# Mutating a minibinder against a pyrophosphokinase

The target is 2-amino-4-hydroxy-6-hydroxymethyldihydropteridine pyrophosphokinase from Idiomarina.

Target sequence: MKKYLCSLGSNIEPQRNFPQAQAALKALSGDISFSRNIPTSPVNMNTDRNFLNALFIIQTPMTANELKSEFNKIEEALGRDRSDPKRSLKDRTIDIDILGRVEDKPQVPGYLSSLLTDLGLAS

Starting binder sequence: DEDLERFYDFFYLIASIFGDQYDRLRASPDATEAQFRNLRRRTLRRFLLFAERYDDYRRNGTFDWSAQ

Backbone model:
């Protein structure tokens, strides 16, 4: 079993999409722990949209490539907004990133570093 | 009703995740019955939450997934 530190973000309808992404991730693995959710501002953007971010640890026998493939599947499924075909292609409904193996103490973006305590990880 | 269509698209996502994880388990020589049972149970829990929370989704556009 491998432990990965990951990030989850949403800048489009996060009240809807963020919980759906969490639910899909809970179906993906029976051993997953989330930090609290925090509002963030997007880098280099002026927008009034609500952005939510969290960190999570997922334990899985999958390789990083296999896990990324499953994360991409979730992003694609939740990125389909059939009510707005003209929605900006720059906007991501859900971003799920592998930061690295927990044992490797991967770098965490500075605006997320406070969430490491929620997961029992030393900064 | 596009909200209803999105609701069922999410059901299909959960079913797809089950299929992928089932295929991984049955291809693994080390897979245990407990792993198959856990997969079935976590998948059904997601569907049960949807069934119980459908009206909340219709009214609010979100589910409270943190309760389970």
């Amino acid at each position: 079993m491998k432990k990965y530190l990951c990030s989850l973000g949403s800048n489009i309808e996060p009240q809807r999409n963020f919980p759906q992404a969490q639910a899909a991730l809970k179906a993906l693995s029976g051993d997953i722990s989330f930090s609290r959710n925090i509002p963030t501002s997007p880098v280099n953007m002026n927008t009034d949209r609500n952005f939510l971010n969290a960190l999570f640890i997922i334990q899985t026998p999958m390789t990083a490539n296999e896990l990324k493939s499953e994360f991409n599947k979730i992003e694609e499924a939740l990125g389909r907004d059939r009510s707005d075909p003209k929605r900006s292609l720059k906007d991501r409904t859900i971003d799920i990133d592998i930061l690295g193996r927990v044992e490797d103490k991967p770098q965490v973006p500075g605006y997320l570093s406070s969430l490491l305590t929620d997961l029992g990880l030393a900064s | 009703d596009e909200d209803l269509e999105r609701f069922y698209d999410f059901f299909y996502l959960i079913a797809s995740i089950f299929g992928d994880q089932y295929d991984r388990l049955r291809a693994s020589p080390d897979a245990t019955e407990a792993q198959f049972r856990n997969l079935r149970r976590r998948t059904l829990r997601r569907f049960l939450l949807f069934a119980e929370r459908y009206d909340d989704y219709r009214r609010n556009g979100t589910f409270d997934w943190s309760a389970q």

All structures and effects here are computed, so each verdict rests on a prediction of the interface rather than on an experiment.

Round 1. I17L, in the binder's first helix, is predicted to stabilize the complex. Isoleucine lies against target Ala24, Ala27, Leu28 and Ile74; leucine gives up Ala27 but adds Glu70 and Lys73. Moving the branch one carbon outward probably suits this largely nonpolar groove. Binder Gln21 also gains a hydrogen bond to the target backbone, while binder Arg42 loses one. This variant becomes the template, the design on which further mutations are made.

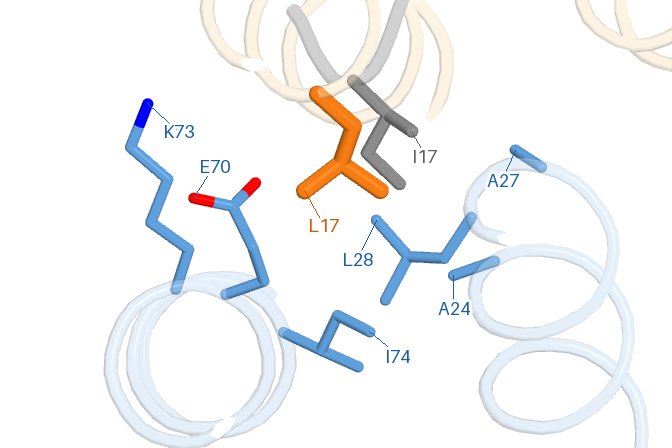
I17L, with the old side chain gray, the new one orange, and target Ala24, Ala27, Leu28, Glu70, Lys73 and Ile74 blue. Here and below, any dashes link polar atoms that lie close in one sampled model; the text follows the consensus of the predictions, so the two can differ.

Round 2. W65Q, in the binder's C-terminal loop, is predicted to destabilize the complex severely. Tryptophan rests on target Arg16 and Gln20, whereas the glutamine variant cannot be placed reliably on the target. A small amide is probably a poor substitute for the broad indole ring.

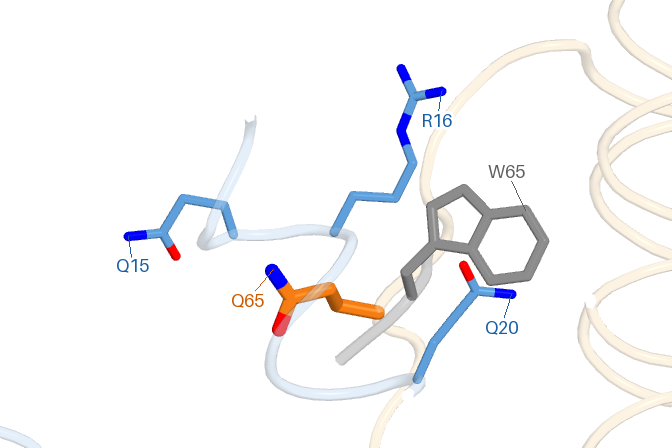
W65Q overlaid on the template's pose, near target Gln15, Arg16 and Gln20.

Round 3. With F10L in the first helix, the prediction is a more stable complex. Phenylalanine touches target Gln20, Ala23 and Ala24, while leucine keeps Gln20 and trades the alanines for Leu78. Binder Arg6 and Arg46 gain hydrogen bonds to the backbone of target Leu78 and Ala23, respectively, so removing the ring may let other side chains settle. The template now carries F10L/I17L.

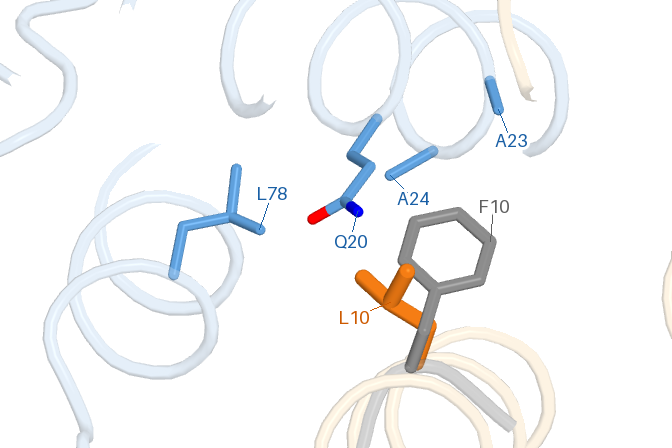
F10L with target Gln20, Ala23, Ala24 and Leu78.

Round 4. R24L, late in the first helix, is predicted to destabilize the complex. Leucine preserves the arginine's packing against target Met62 and Glu66 but cannot form its salt bridges to Glu66 and Glu70. This acidic patch seems to call for a positive charge as well as a hydrocarbon surface.

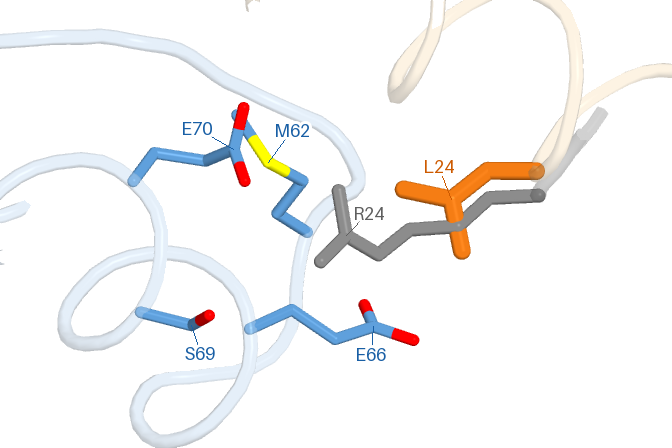
R24L beside target Met62, Glu66, Ser69 and Glu70.

Round 5. The loop mutation S66G brings a large predicted destabilization. Serine only grazes target Pro19, and glycine makes no lasting contact, yet the binder shifts and its Asp9 loses a salt bridge to target Arg82. The serine's own contact hardly explains this; glycine may make the loop too flexible.

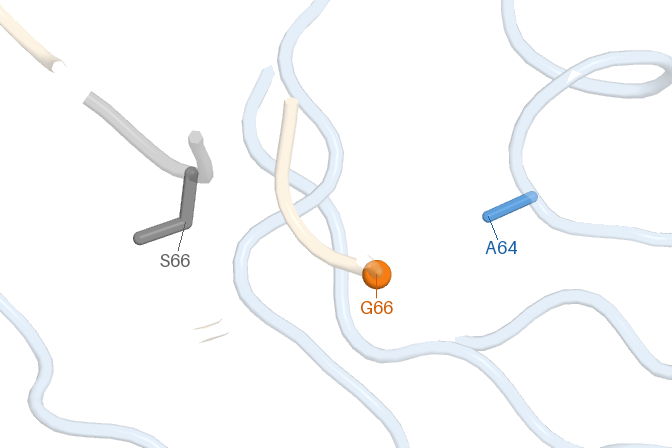
S66G with the template overlaid on the new pose, showing target Ala64.

Round 6. R42K, in the second helix, is predicted to destabilize the complex greatly. Arginine lies along target Ala27, Leu28 and Ser29 and hydrogen-bonds to the Ala27 backbone. With lysine, no dependable binding arrangement emerges. Both are positive, which suggests that the flat guanidinium group and its several donors matter beyond charge.

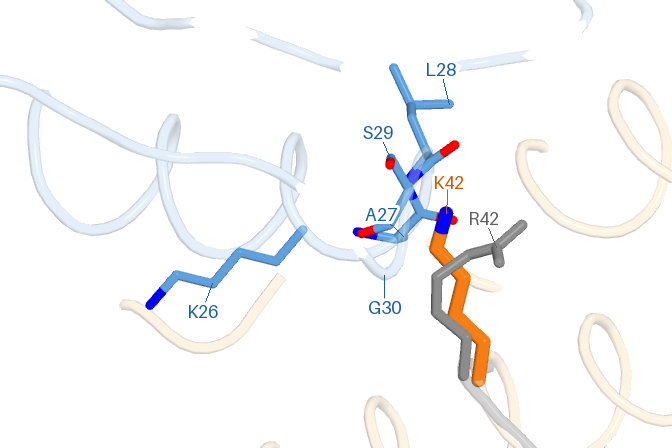
R42K overlaid on the template's pose, along target Lys26 to Gly30.

Round 7. R6A, early in the first helix, lowers the predicted stability of the complex. Arginine hydrogen-bonds to target Asn17, Gln20 and the Leu78 backbone, while alanine merely brushes Arg16 and Gln20. Losing that network apparently outweighs any relief from removing a positive charge near target Arg16.

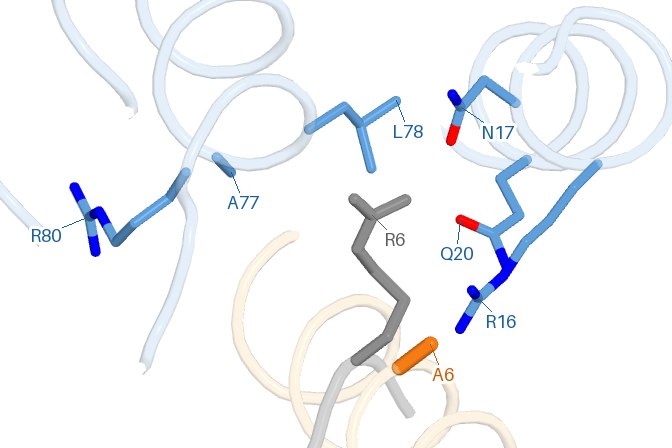
R6A among target Arg16, Asn17, Gln20 and Leu78.

Round 8. For R46V, in the second helix, the prediction is strong destabilization. Arginine hydrogen-bonds to the backbone of target Ala23 and leans on Lys26 and Ala27; with valine, the binder's placement becomes uncertain. Valine is short, has no side-chain donor and is less comfortable in a helix, any of which could contribute.

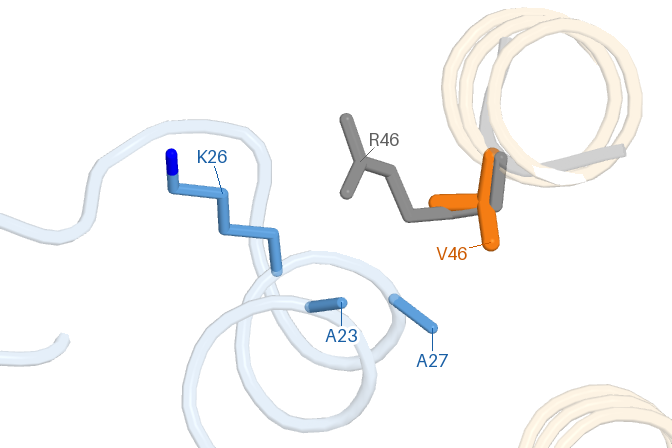
R46V overlaid on the template's pose, near target Ala23, Lys26 and Ala27.

Round 9. R46I, at the same position, is predicted to destabilize the complex sharply. The arginine's contacts with target Ala23, Lys26 and Ala27 again give way to an unreliable model. One more carbon than valine brings no rescue, perhaps because isoleucine is also nonpolar and branched at the beta carbon, next to the backbone.

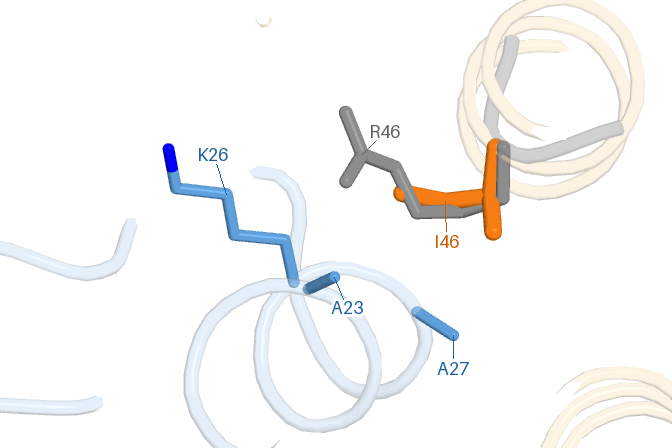
R46I overlaid on the template's pose, near target Ala23, Lys26 and Ala27.

Round 10. E5P, in the first helix, causes a steep fall in predicted stability. Glutamate scarcely meets target Arg82, so lost contact does not explain why the variant has no trustworthy pose. Proline lacks the backbone amide hydrogen and may distort the turn that positions binder Arg6.

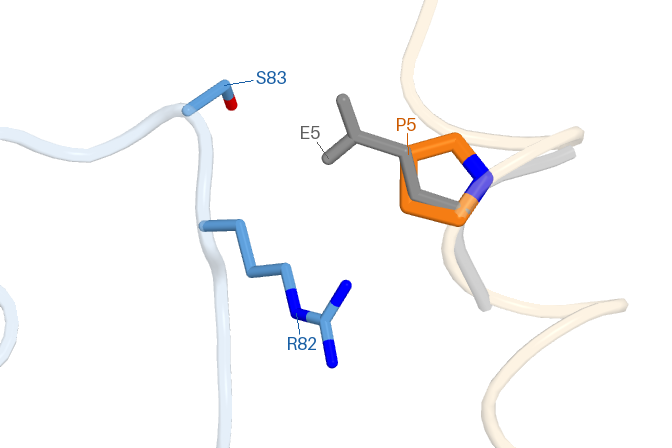
E5P overlaid on the template's pose, near target Arg82 and Ser83.

Round 11. R6F is predicted to destabilize the complex heavily. The template's arginine bonds to target Asn17, Gln20 and the Leu78 backbone, but the phenylalanine variant finds no convincing fit. Like alanine, it cannot supply those hydrogen bonds, and its rigid ring may also crowd the site.

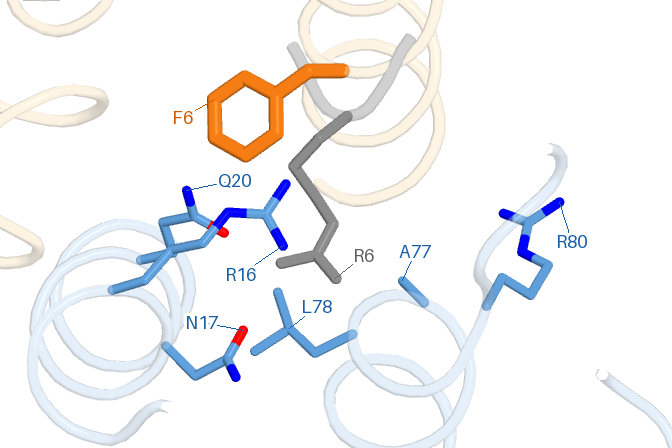
R6F overlaid on the template's pose, among target Arg16, Asn17, Gln20 and Leu78.

Round 12. L10V comes out as strongly destabilizing in the prediction. Leucine spans target Gln20 and Leu78, and with valine the docking is no longer well defined. The lesson of round 3 is therefore not simply that smaller is better: valine may be too short to bridge these residues.

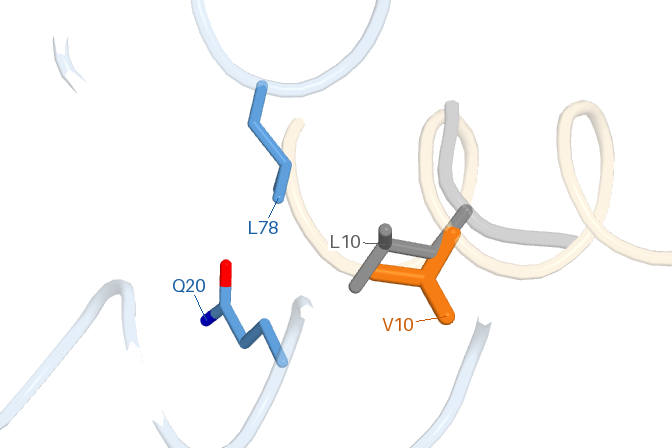
L10V overlaid on the template's pose, with target Gln20 and Leu78.

Round 13. Back in the loop, W65E is predicted to destabilize the complex by a wide margin. In the current template, tryptophan covers target Pro19 and Gln20; glutamate leaves the binding mode unresolved. Together with W65Q, this suggests that a smaller polar group, charged or neutral, cannot replace the ring's packing surface.

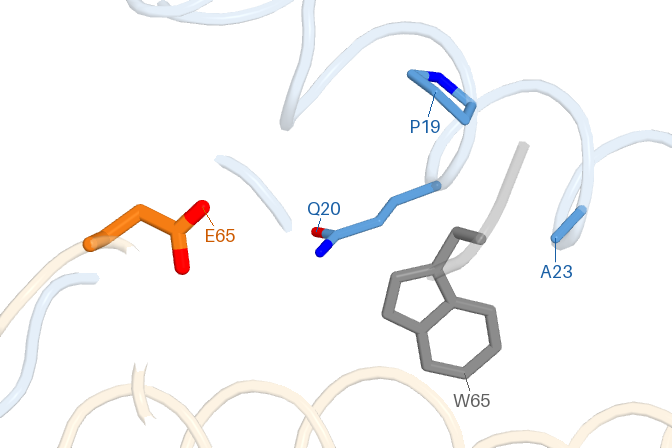
W65E overlaid on the template's pose, near target Pro19, Gln20 and Ala23.

Round 14. R46Q is predicted to destabilize the complex, though less than valine or isoleucine at this position. Glutamine sits against target Ala23, Lys26 and Ala27 but lacks the arginine's hydrogen bond to the Ala23 backbone. Binder Arg6 also loses its bond to target Leu78. An unbranched polar chain seems to do part of the arginine's job.

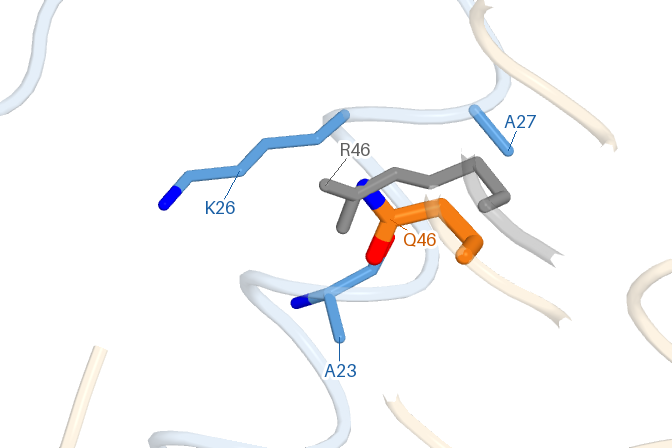
R46Q with target Ala23, Lys26 and Ala27.

Round 15. D20F, in the first helix, produces a major predicted destabilization. Aspartate forms a salt bridge with target Lys73 while lying against the like-charged Glu70. Phenylalanine removes that possible repulsion, yet the binder can no longer be positioned with confidence. The salt bridge may matter more, or the ring may be too bulky.

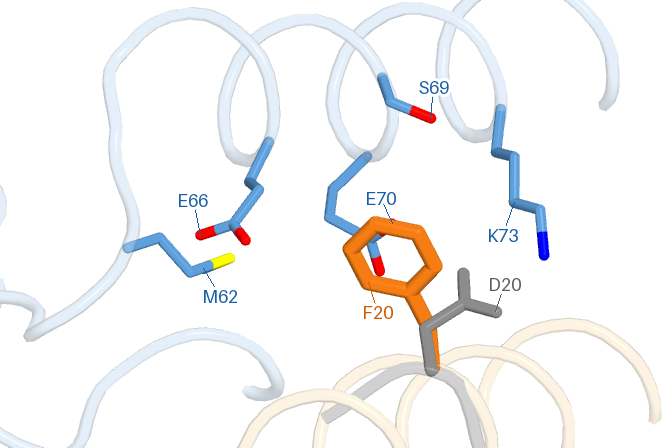
D20F overlaid on the template's pose, near target Glu66, Glu70 and Lys73.

Round 16. At the binder's C-terminus, Q68V is predicted to destabilize the complex greatly. Glutamine hydrogen-bonds to the backbone of target Pro19 and Ala23, and its own backbone bonds to target Lys26. Valine retains only the packing on Ala23. Those polar links probably fasten the tail to the target helix.

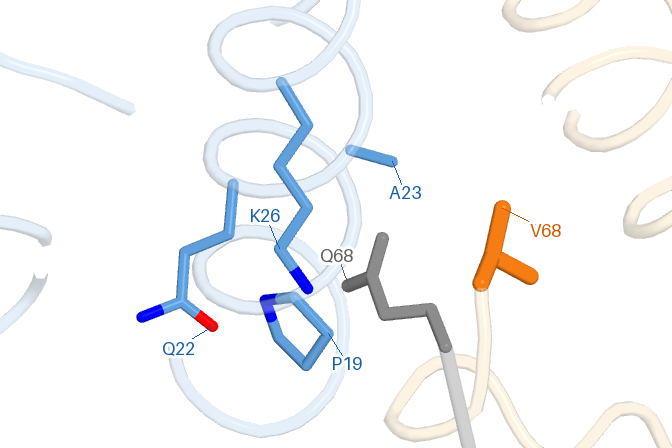
Q68V beside target Pro19, Gln22, Ala23 and Lys26.

Round 17. With L10H, predicted stability drops sharply. Leucine's packing against target Gln20 and Leu78 gives way to a complex of uncertain geometry. A polar imidazole may be costly to bury here, and leucine remains the most favored of the four residues seen at this position.

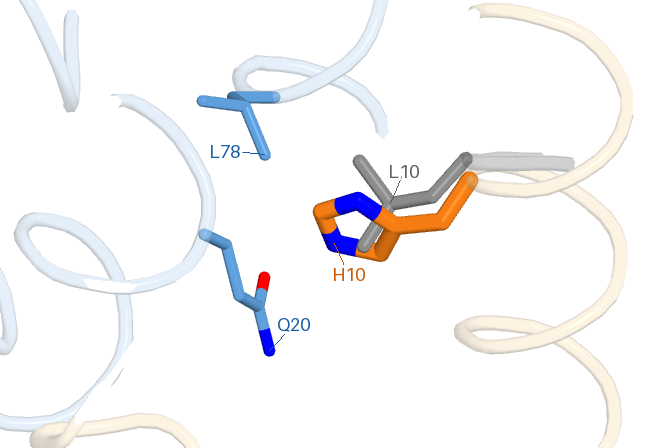
L10H overlaid on the template's pose, with target Gln20 and Leu78.

Round 18. L13I, midway along the first helix, is predicted to destabilize the complex severely. Leucine nestles against target Lys73, Ile74 and Ala77, whereas isoleucine holds no consistent contact and the binder moves. As at binder position 17, branching next to the backbone seems to fit this groove less well.

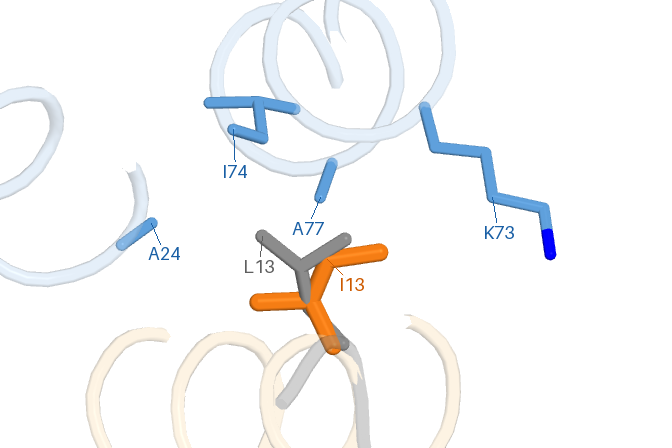
L13I with target Ala24, Lys73, Ile74 and Ala77.

The best design overall is F10L/I17L, which has a confidently modelled interface and is predicted to form a far more stable complex than the starting binder.

Final sequence: DEDLERFYDLFYLIASLFGDQYDRLRASPDATEAQFRNLRRRTLRRFLLFAERYDDYRRNGTFDWSAQ

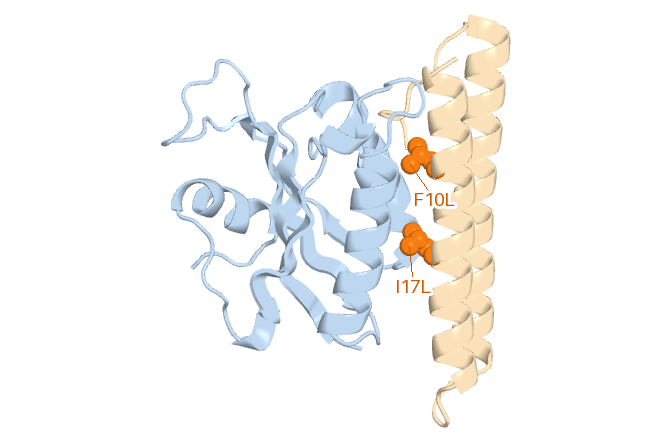
The final complex, with the target pale blue, the binder pale orange and the F10L/I17L side chains as orange spheres.

For this target, the predictions favor a stripe of leucines at binder positions 10, 13 and 17, facing the surface around target Leu28, Ile74, Ala77 and Leu78. Shape appears to matter as well as hydrophobicity, since a beta-branched residue does worse at each position, as do phenylalanine and histidine at 10.

Around that stripe, they favor specific polar partners. Binder Arg6, Arg42 and Arg46 hydrogen-bond to the target backbone, binder Asp20 pairs with target Lys73, and binder Arg24 pairs with target Glu66 and Glu70. Nonpolar replacements are best avoided at 6, 20, 24 and 46, even where they remove a nearby like charge, and neither lysine at 42 nor glutamine at 46 matches arginine.

In the binder's tail, the predictions favor the large ring of Trp65 and the hydrogen-bonding amide of Gln68. They also disfavor proline at 5 and glycine at 66, a sign that residues with little target contact may still matter by holding the backbone in shape.